# Designing a minibinder against a cystatin domain

The target, a cystatin domain-containing protein from Acereae: MAEEFHRKCEFIYPPDGSWDHTPVKAESDSPEDQIYAVYANQLRATEGFHAQPPAEPDIPDACCDWIVPDEVDSKWTIEAANAAIKKFNELKGADLRLIDIKDSNSQMVAGFIHFLTLQCSDDHFYEAKIYMPITGDCQLFIFRPAKYWPWPRKDKNTNEEGDAEPEGSQVIGKKRKE

The starting 64-residue minibinder: GDEIIDFLRFVAENLDKDELREFLIEFMSSEIFREFLKEAFTKKNWKLEKMLKKVIKEMMDKIR

Predicted structure:
Amino acid sequence: MAEEFHRKCEFIYPPDGSWDHTPVKAESDSPEDQIYAVYANQLRATEGFHAQPPAEPDIPDACCDWIVPDEVDSKWTIEAANAAIKKFNELKGADLRLIDIKDSNSQMVAGFIHFLTLQCSDDHFYEAKIYMPITGDCQLFIFRPAKYWPWPRKDKNTNEEGDAEPEGSQVIGKKRKE
Amino acid sequence: GDEIIDFLRFVAENLDKDELREFLIEFMSSEIFREFLKEAFTKKNWKLEKMLKKVIKEMMDKIR
């Protein structure tokens, strides 16, 4: 049962050491620098796939990360998700279809690099990193079983009575609108 | 602070599809664009990042 899918489906991983997970320290004790360090460290810990943005006017000048929240329901995000799945299916002989986009970040780089957390037709969760250029073919960098989902993680210190947060605990204004 | 957004909207309104494509490739590859993105990550420039992203996505929609 589980082996047919494994034999046909090799995932796409980044090169070892291509992502720096090392936390940064706030440059000063100021609240702005501390808020930004939290945001930057969420991105560093999750390879760019998850972060809770601070309240809008409070992002400090010291931000060096180019990866920002993006709308899960925009046509551009949906296009990137479908392109990632199509590329993966073509490269690996899979037959996945998009069910939902659970989280989305992006980076503006002569087009966009998208960092997507996807639910696909096999009811599994995947992480996809895909470059969508201004013109020309997209380039798929990552397509793998989700490593950082659900996010934030609630079960690292054993269950507290099975009191699960709503799945929407990761959903905020950038991802889905009410 | 909104001079870059006004400029980009002027470009989007006055260039044809092929001219706009060439402009976007050069602009988004430029050091000037990288500097504006870096500035947009300050608390007083969050608005700028959102406006840049919106205008750039509108331009990309026009050249497709």

Three binder helices meet the site. Helix 2 rests on the target's A110, I134 and T135, and helix 3 on its W66, V68 and M108. Helix 4 crosses the target's F112 and W76, beside its charged D70, K75 and E79. All structures and binding outcomes here are computed, not measured.

## Helices 3 and 4

Adding K38S+K57T+R64E to the binder is expected to weaken binding. Originally, K38 lies against the target's W66, while K57 and R64 form salt bridges to its D70 and E79. The variant cannot be placed reliably, but removing positive charge beside these acids is a plausible cost.

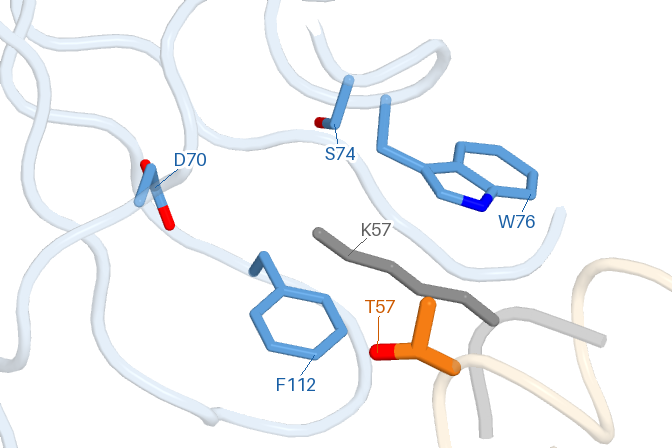
K57T near target D70, W76 and F112, with the old side chain gray, the new one orange and target residues blue. In every panel, a dashed line is a polar contact in that particular model; the description keeps to bonds found in a majority of the models.

The takeaway for F33N+K43V+M60N: predicted binding deteriorates sharply. Binder F33 and M60 cover the target's M108, W76 and F112, and K43 pairs with its E32. The new pose is uncertain, though polar asparagines probably suit those hydrophobic surfaces poorly.

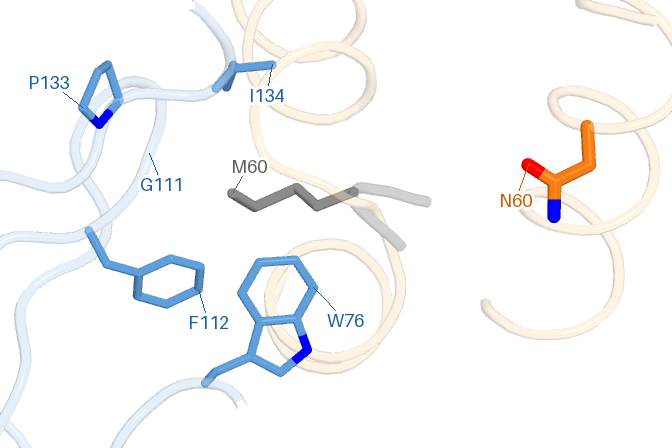
M60N, laid onto the earlier pose, near target W76, F112 and I134.

For the K53Q+M60F+R64L variant, predicted affinity falls steeply. Binder K53 normally hydrogen-bonds to the target's P69 backbone. Two positive charges disappear and a rigid ring replaces flexible methionine, but without a dependable structure their effects cannot be separated.

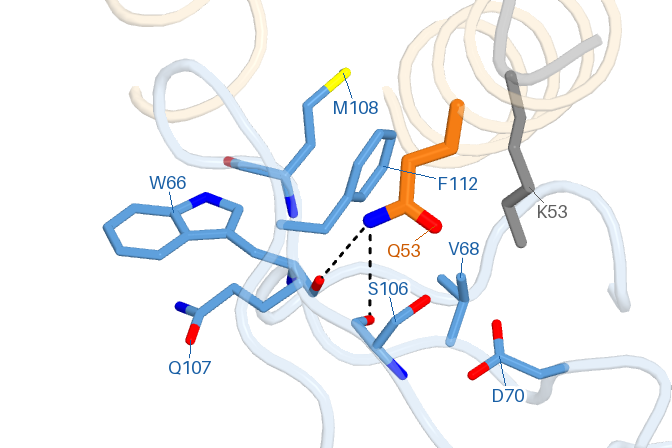
K53Q near target D70, M108 and F112.

Taken alone, the R34E+L37A+F41M variant is predicted to bind less tightly than the current lead. Binder L37 and F41 both press on the target's W66, which R34 only grazes. Smaller side chains could leave this ring underpacked, although no clear pose confirms it.

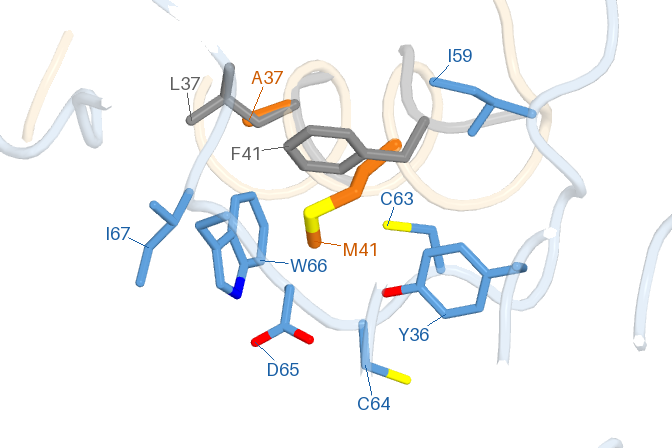
F41M and L37A, laid onto the earlier pose, near target I59, D65 and W66.

Once L24F+K53H+K57M+D61M is in the sequence, affinity is expected to be lower. Binder L24 meets the target's I134, and K57 and D61 pair with its D70 and K75. The variant's placement is unresolved, but losing both charge pairs together may contribute.

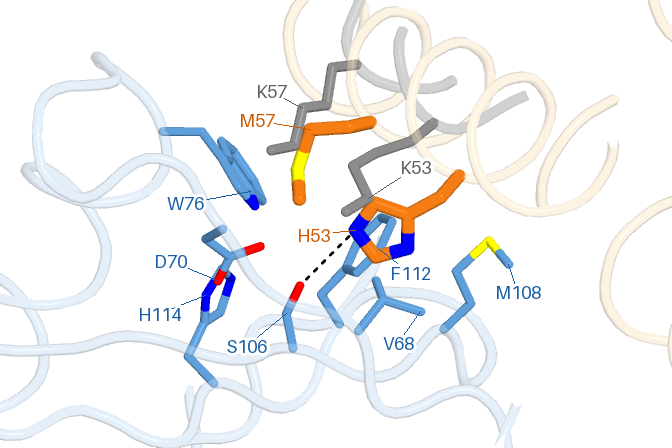
K53H and K57M near target D70, W76 and F112.

Adding R34F+W46F+R64N should make little difference to predicted binding. Binder F34 settles against the target's W66, and position 46 shifts from its I59 to its V68 and P69. The salt bridges from binder positions 57 and 64 vanish, so new packing may offset them.

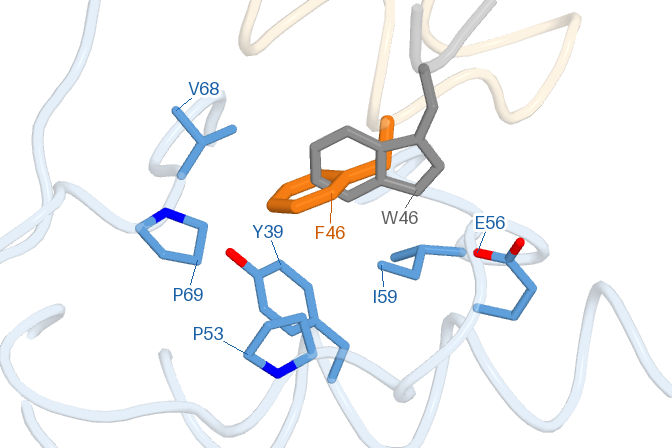
W46F near target I59, V68 and P69.

With K50L+K53R+I56Y+K57R, predicted binding holds steady. Binder R53 pairs with the target's D70 and hydrogen-bonds to its S106, R57 keeps the lysine's contacts, and Y56 reaches the target's M108 and I134. L50 finds no partner, and binder M28 and M60 each lose some packing. Extra contacts need not bring a net gain.

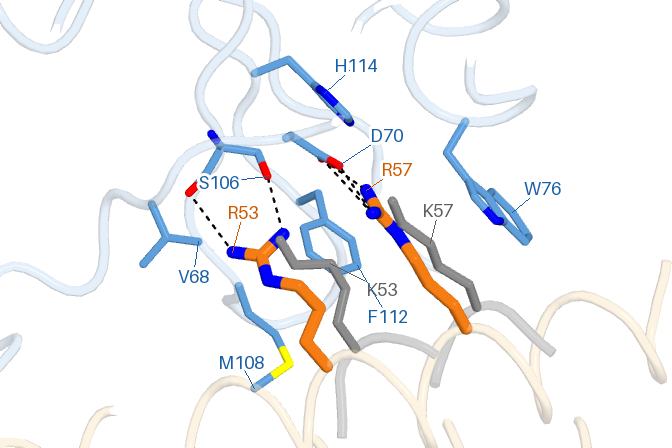
K53R and K57R near target D70, S106 and F112.

For the D2E+F41K+W46E+K57D variant, modelled affinity drops heavily, and no trustworthy pose emerges. Charges replace the binder rings that cover the target's W66, V68 and I59, and an acid replaces the partner of its D70. Both changes are plausibly costly, whereas binder D2 lies outside the interface.

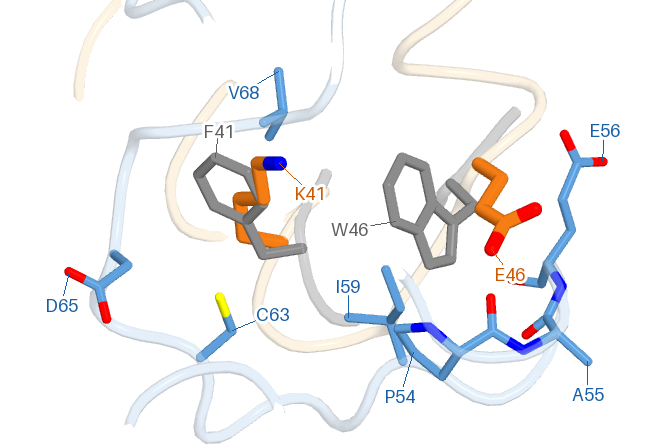
F41K and W46E, laid onto the earlier pose, near target I59, D65 and V68.

The S29A+F33R+K38E+F41Y variant is predicted to bind more weakly than the current lead. Binder S29 only skims the target's A110, but the other positions pack against its M108 or W66. With the new arrangement in doubt, arginine on a hydrophobic patch is just one possible cause. The starting design remains the lead.

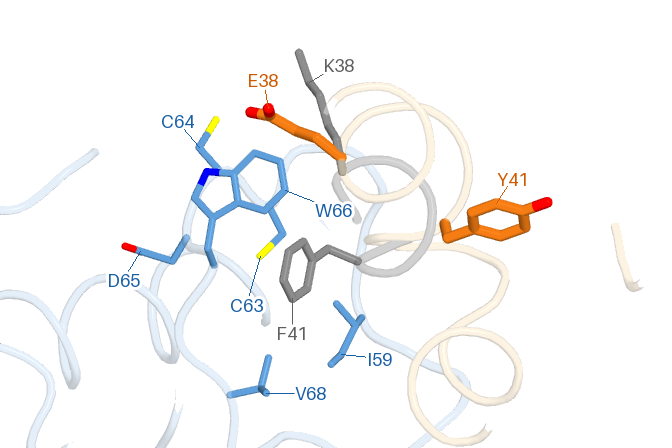
F41Y and K38E, laid onto the earlier pose, near target D65, W66 and V68.

## Helix 2 and the contacts across the site

Once R21E+E49Y+K57H is in the sequence, predicted affinity is much higher, and this becomes the current lead. Binder E21 adds a hydrogen bond to the target's T135. Y49 keeps contact with the target's V68 and extends to its M108, a surface that should suit a ring better than a carboxylate. H57 stays against the target's W76 and F112 but gives up the salt bridge to its D70, which therefore seems dispensable. No single replacement can claim the gain.

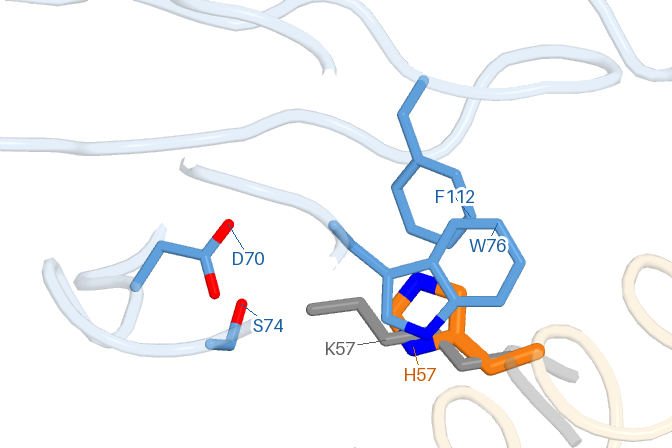
K57H near target D70, W76 and F112.

Adding F10K+E21K+K44G+H57D is expected to weaken binding greatly. Binder K21 loses the hydrogen bond to the target's T135, and D57 loses its F112, so both changes may undo useful contacts. G44 merely brushes the target's loop around I59, and position 10 stays clear of the interface.

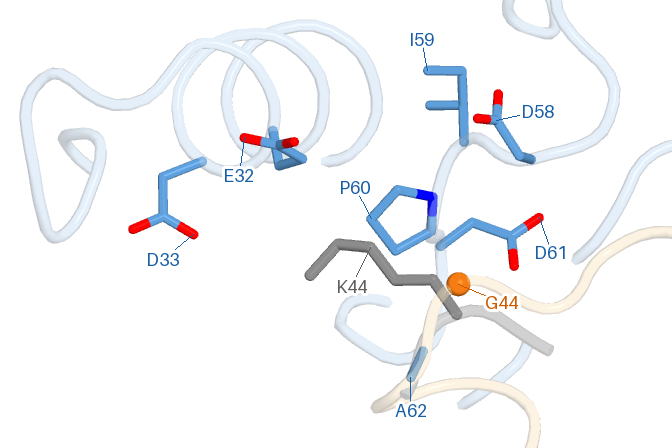
K44G near target E32, D58, I59 and P60.

The takeaway for D16P+T42S+I56V: predicted binding improves, and all three are carried forward. Binder V56 still meets the target's F112, S42 grazes its D61, and P16 makes no lasting contact. Elsewhere, binder L52 gains the target's M108 while K38 leaves its W66. These small shifts do not clearly explain the result.

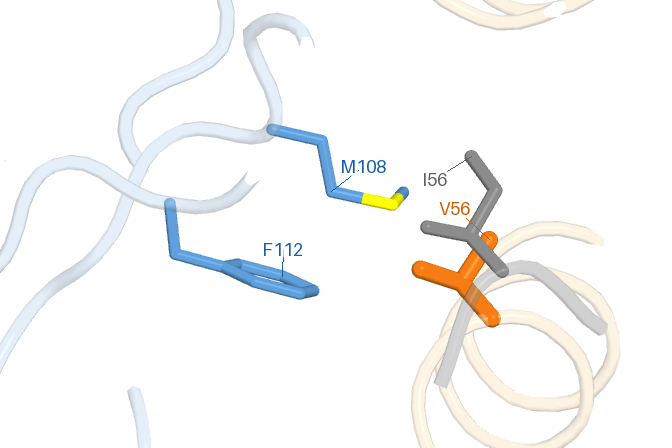
I56V near target M108 and F112.

## The loop at position 44 and the surrounding helices

For the M28H+K44F+K50L variant, predicted affinity falls sharply. Binder M28 spans the target's M108, A110 and I134, whereas H28 retains only A110. F44 and L50 lose the lysines' light contacts with an acid-rich part of the target. Reduced packing and lost positive charge could both matter.

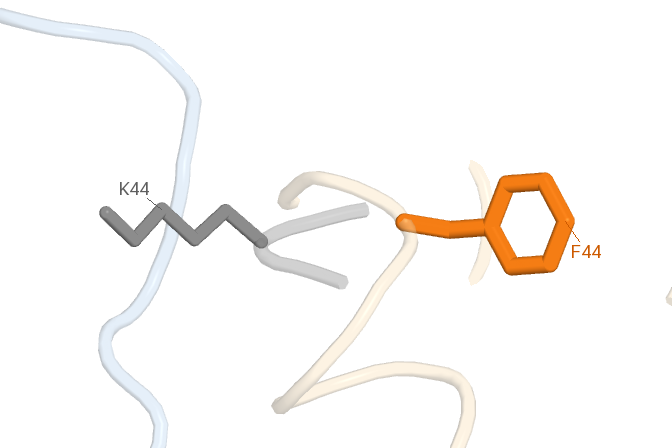
K44F, with the old binder laid onto the new pose and no target residue close enough to draw.

Taken alone, the E21Y+L24F+F33M+K44I variant is predicted to bind far less tightly than the current lead. Binder Y21 trades the hydrogen bond to the target's T135 for packing on its I134, and F24 adds its A110. M33 no longer reaches the target's M108, and I44 has no stable partner. More packing around I134 apparently fails to compensate.

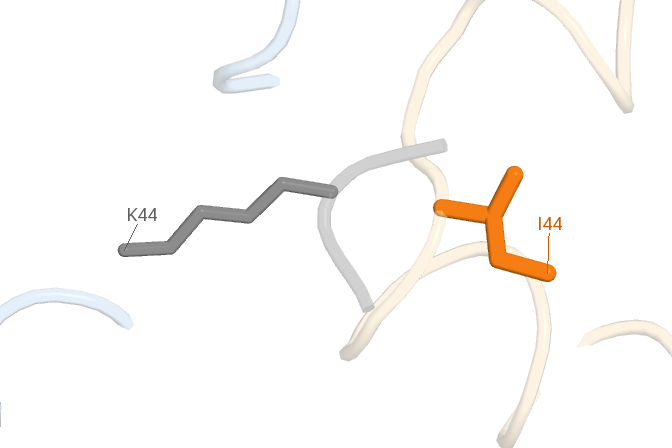
K44I, with the old binder laid onto the new pose and no target residue near enough to show.

With F10I+A12K+S29N+A40I in the sequence, affinity is expected to be higher, making this the current lead. Binder N29 skims the target's A110 just as serine does, and the other three make no steady contact. Binder K38 regains the target's W66 and K44 meets its Y36, while F41 leaves its I59. The benefit may be indirect, through how the helices sit.

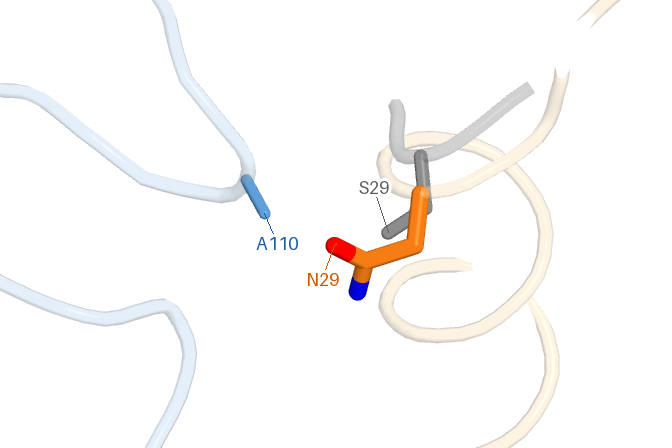
S29N near target A110.

Adding E21K+L24M+F41K+H57D should make modelled binding much weaker. Binder K41 keeps the target's W66 but loses its A62 and V68. K21 leaves the target's T135, D57 hardly reaches its W76 and F112, and M24 stays on its I134. Binder R34 and K38 also slip off W66, suggesting a broadly loosened interface.

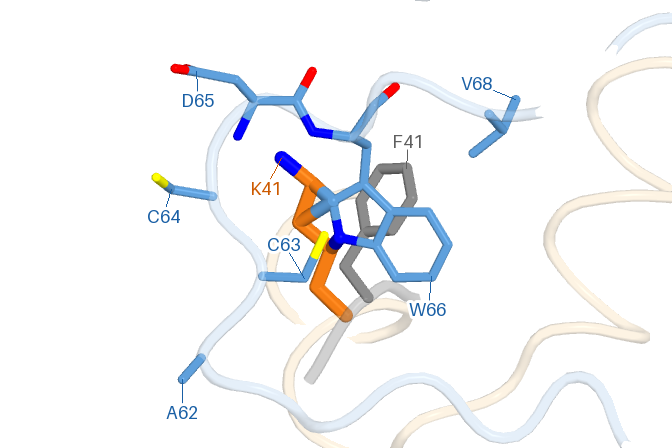
F41K near target A62, W66 and V68.

## What the target wants

The best design combines R21E+E49Y+K57H, D16P+T42S+I56V and F10I+A12K+S29N+A40I. It has a confidently modelled interface and is predicted to bind far better than the start.

Its sequence: GDEIIDFLRIVKENLPKDELEEFLIEFMNSEIFREFLKEIFSKKNWKLYKMLKKVVHEMMDKIR

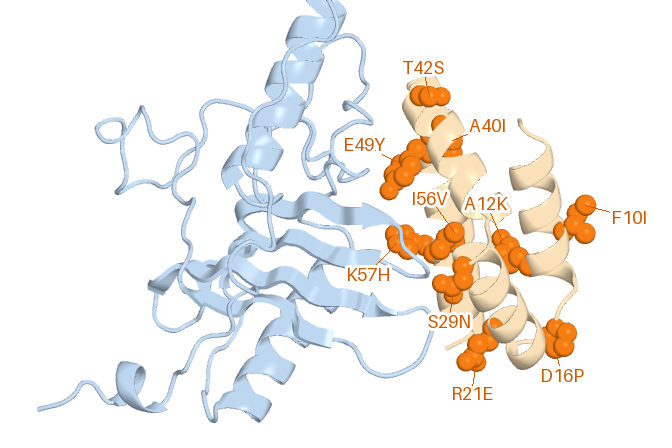
The final complex, with the target pale blue, the binder pale orange and side chains that differ from the start as orange spheres.

The predictions favor broad hydrophobic and aromatic packing. Binder L37 and F41 cover the target's W66, while F41, W46 and Y49 share its V68. Binder M28, F33 and Y49 meet the target's M108, and L24, I25 and M28 its I134. Binder V56, H57 and M60 cover the target's F112, with the last two also on its W76.

Polar partners complete the favored interface: binder E21 hydrogen-bonds to the target's T135, and binder K50, K53, D61 and R64 pair with its D58, D70, K75 and E79, respectively.

Every replacement was tested alongside others, so the cautions are inferences. The predictions favor keeping binder M28, F33, F41, K44 and M60, and avoiding lysine at binder positions 21 and 41 and aspartate at 57.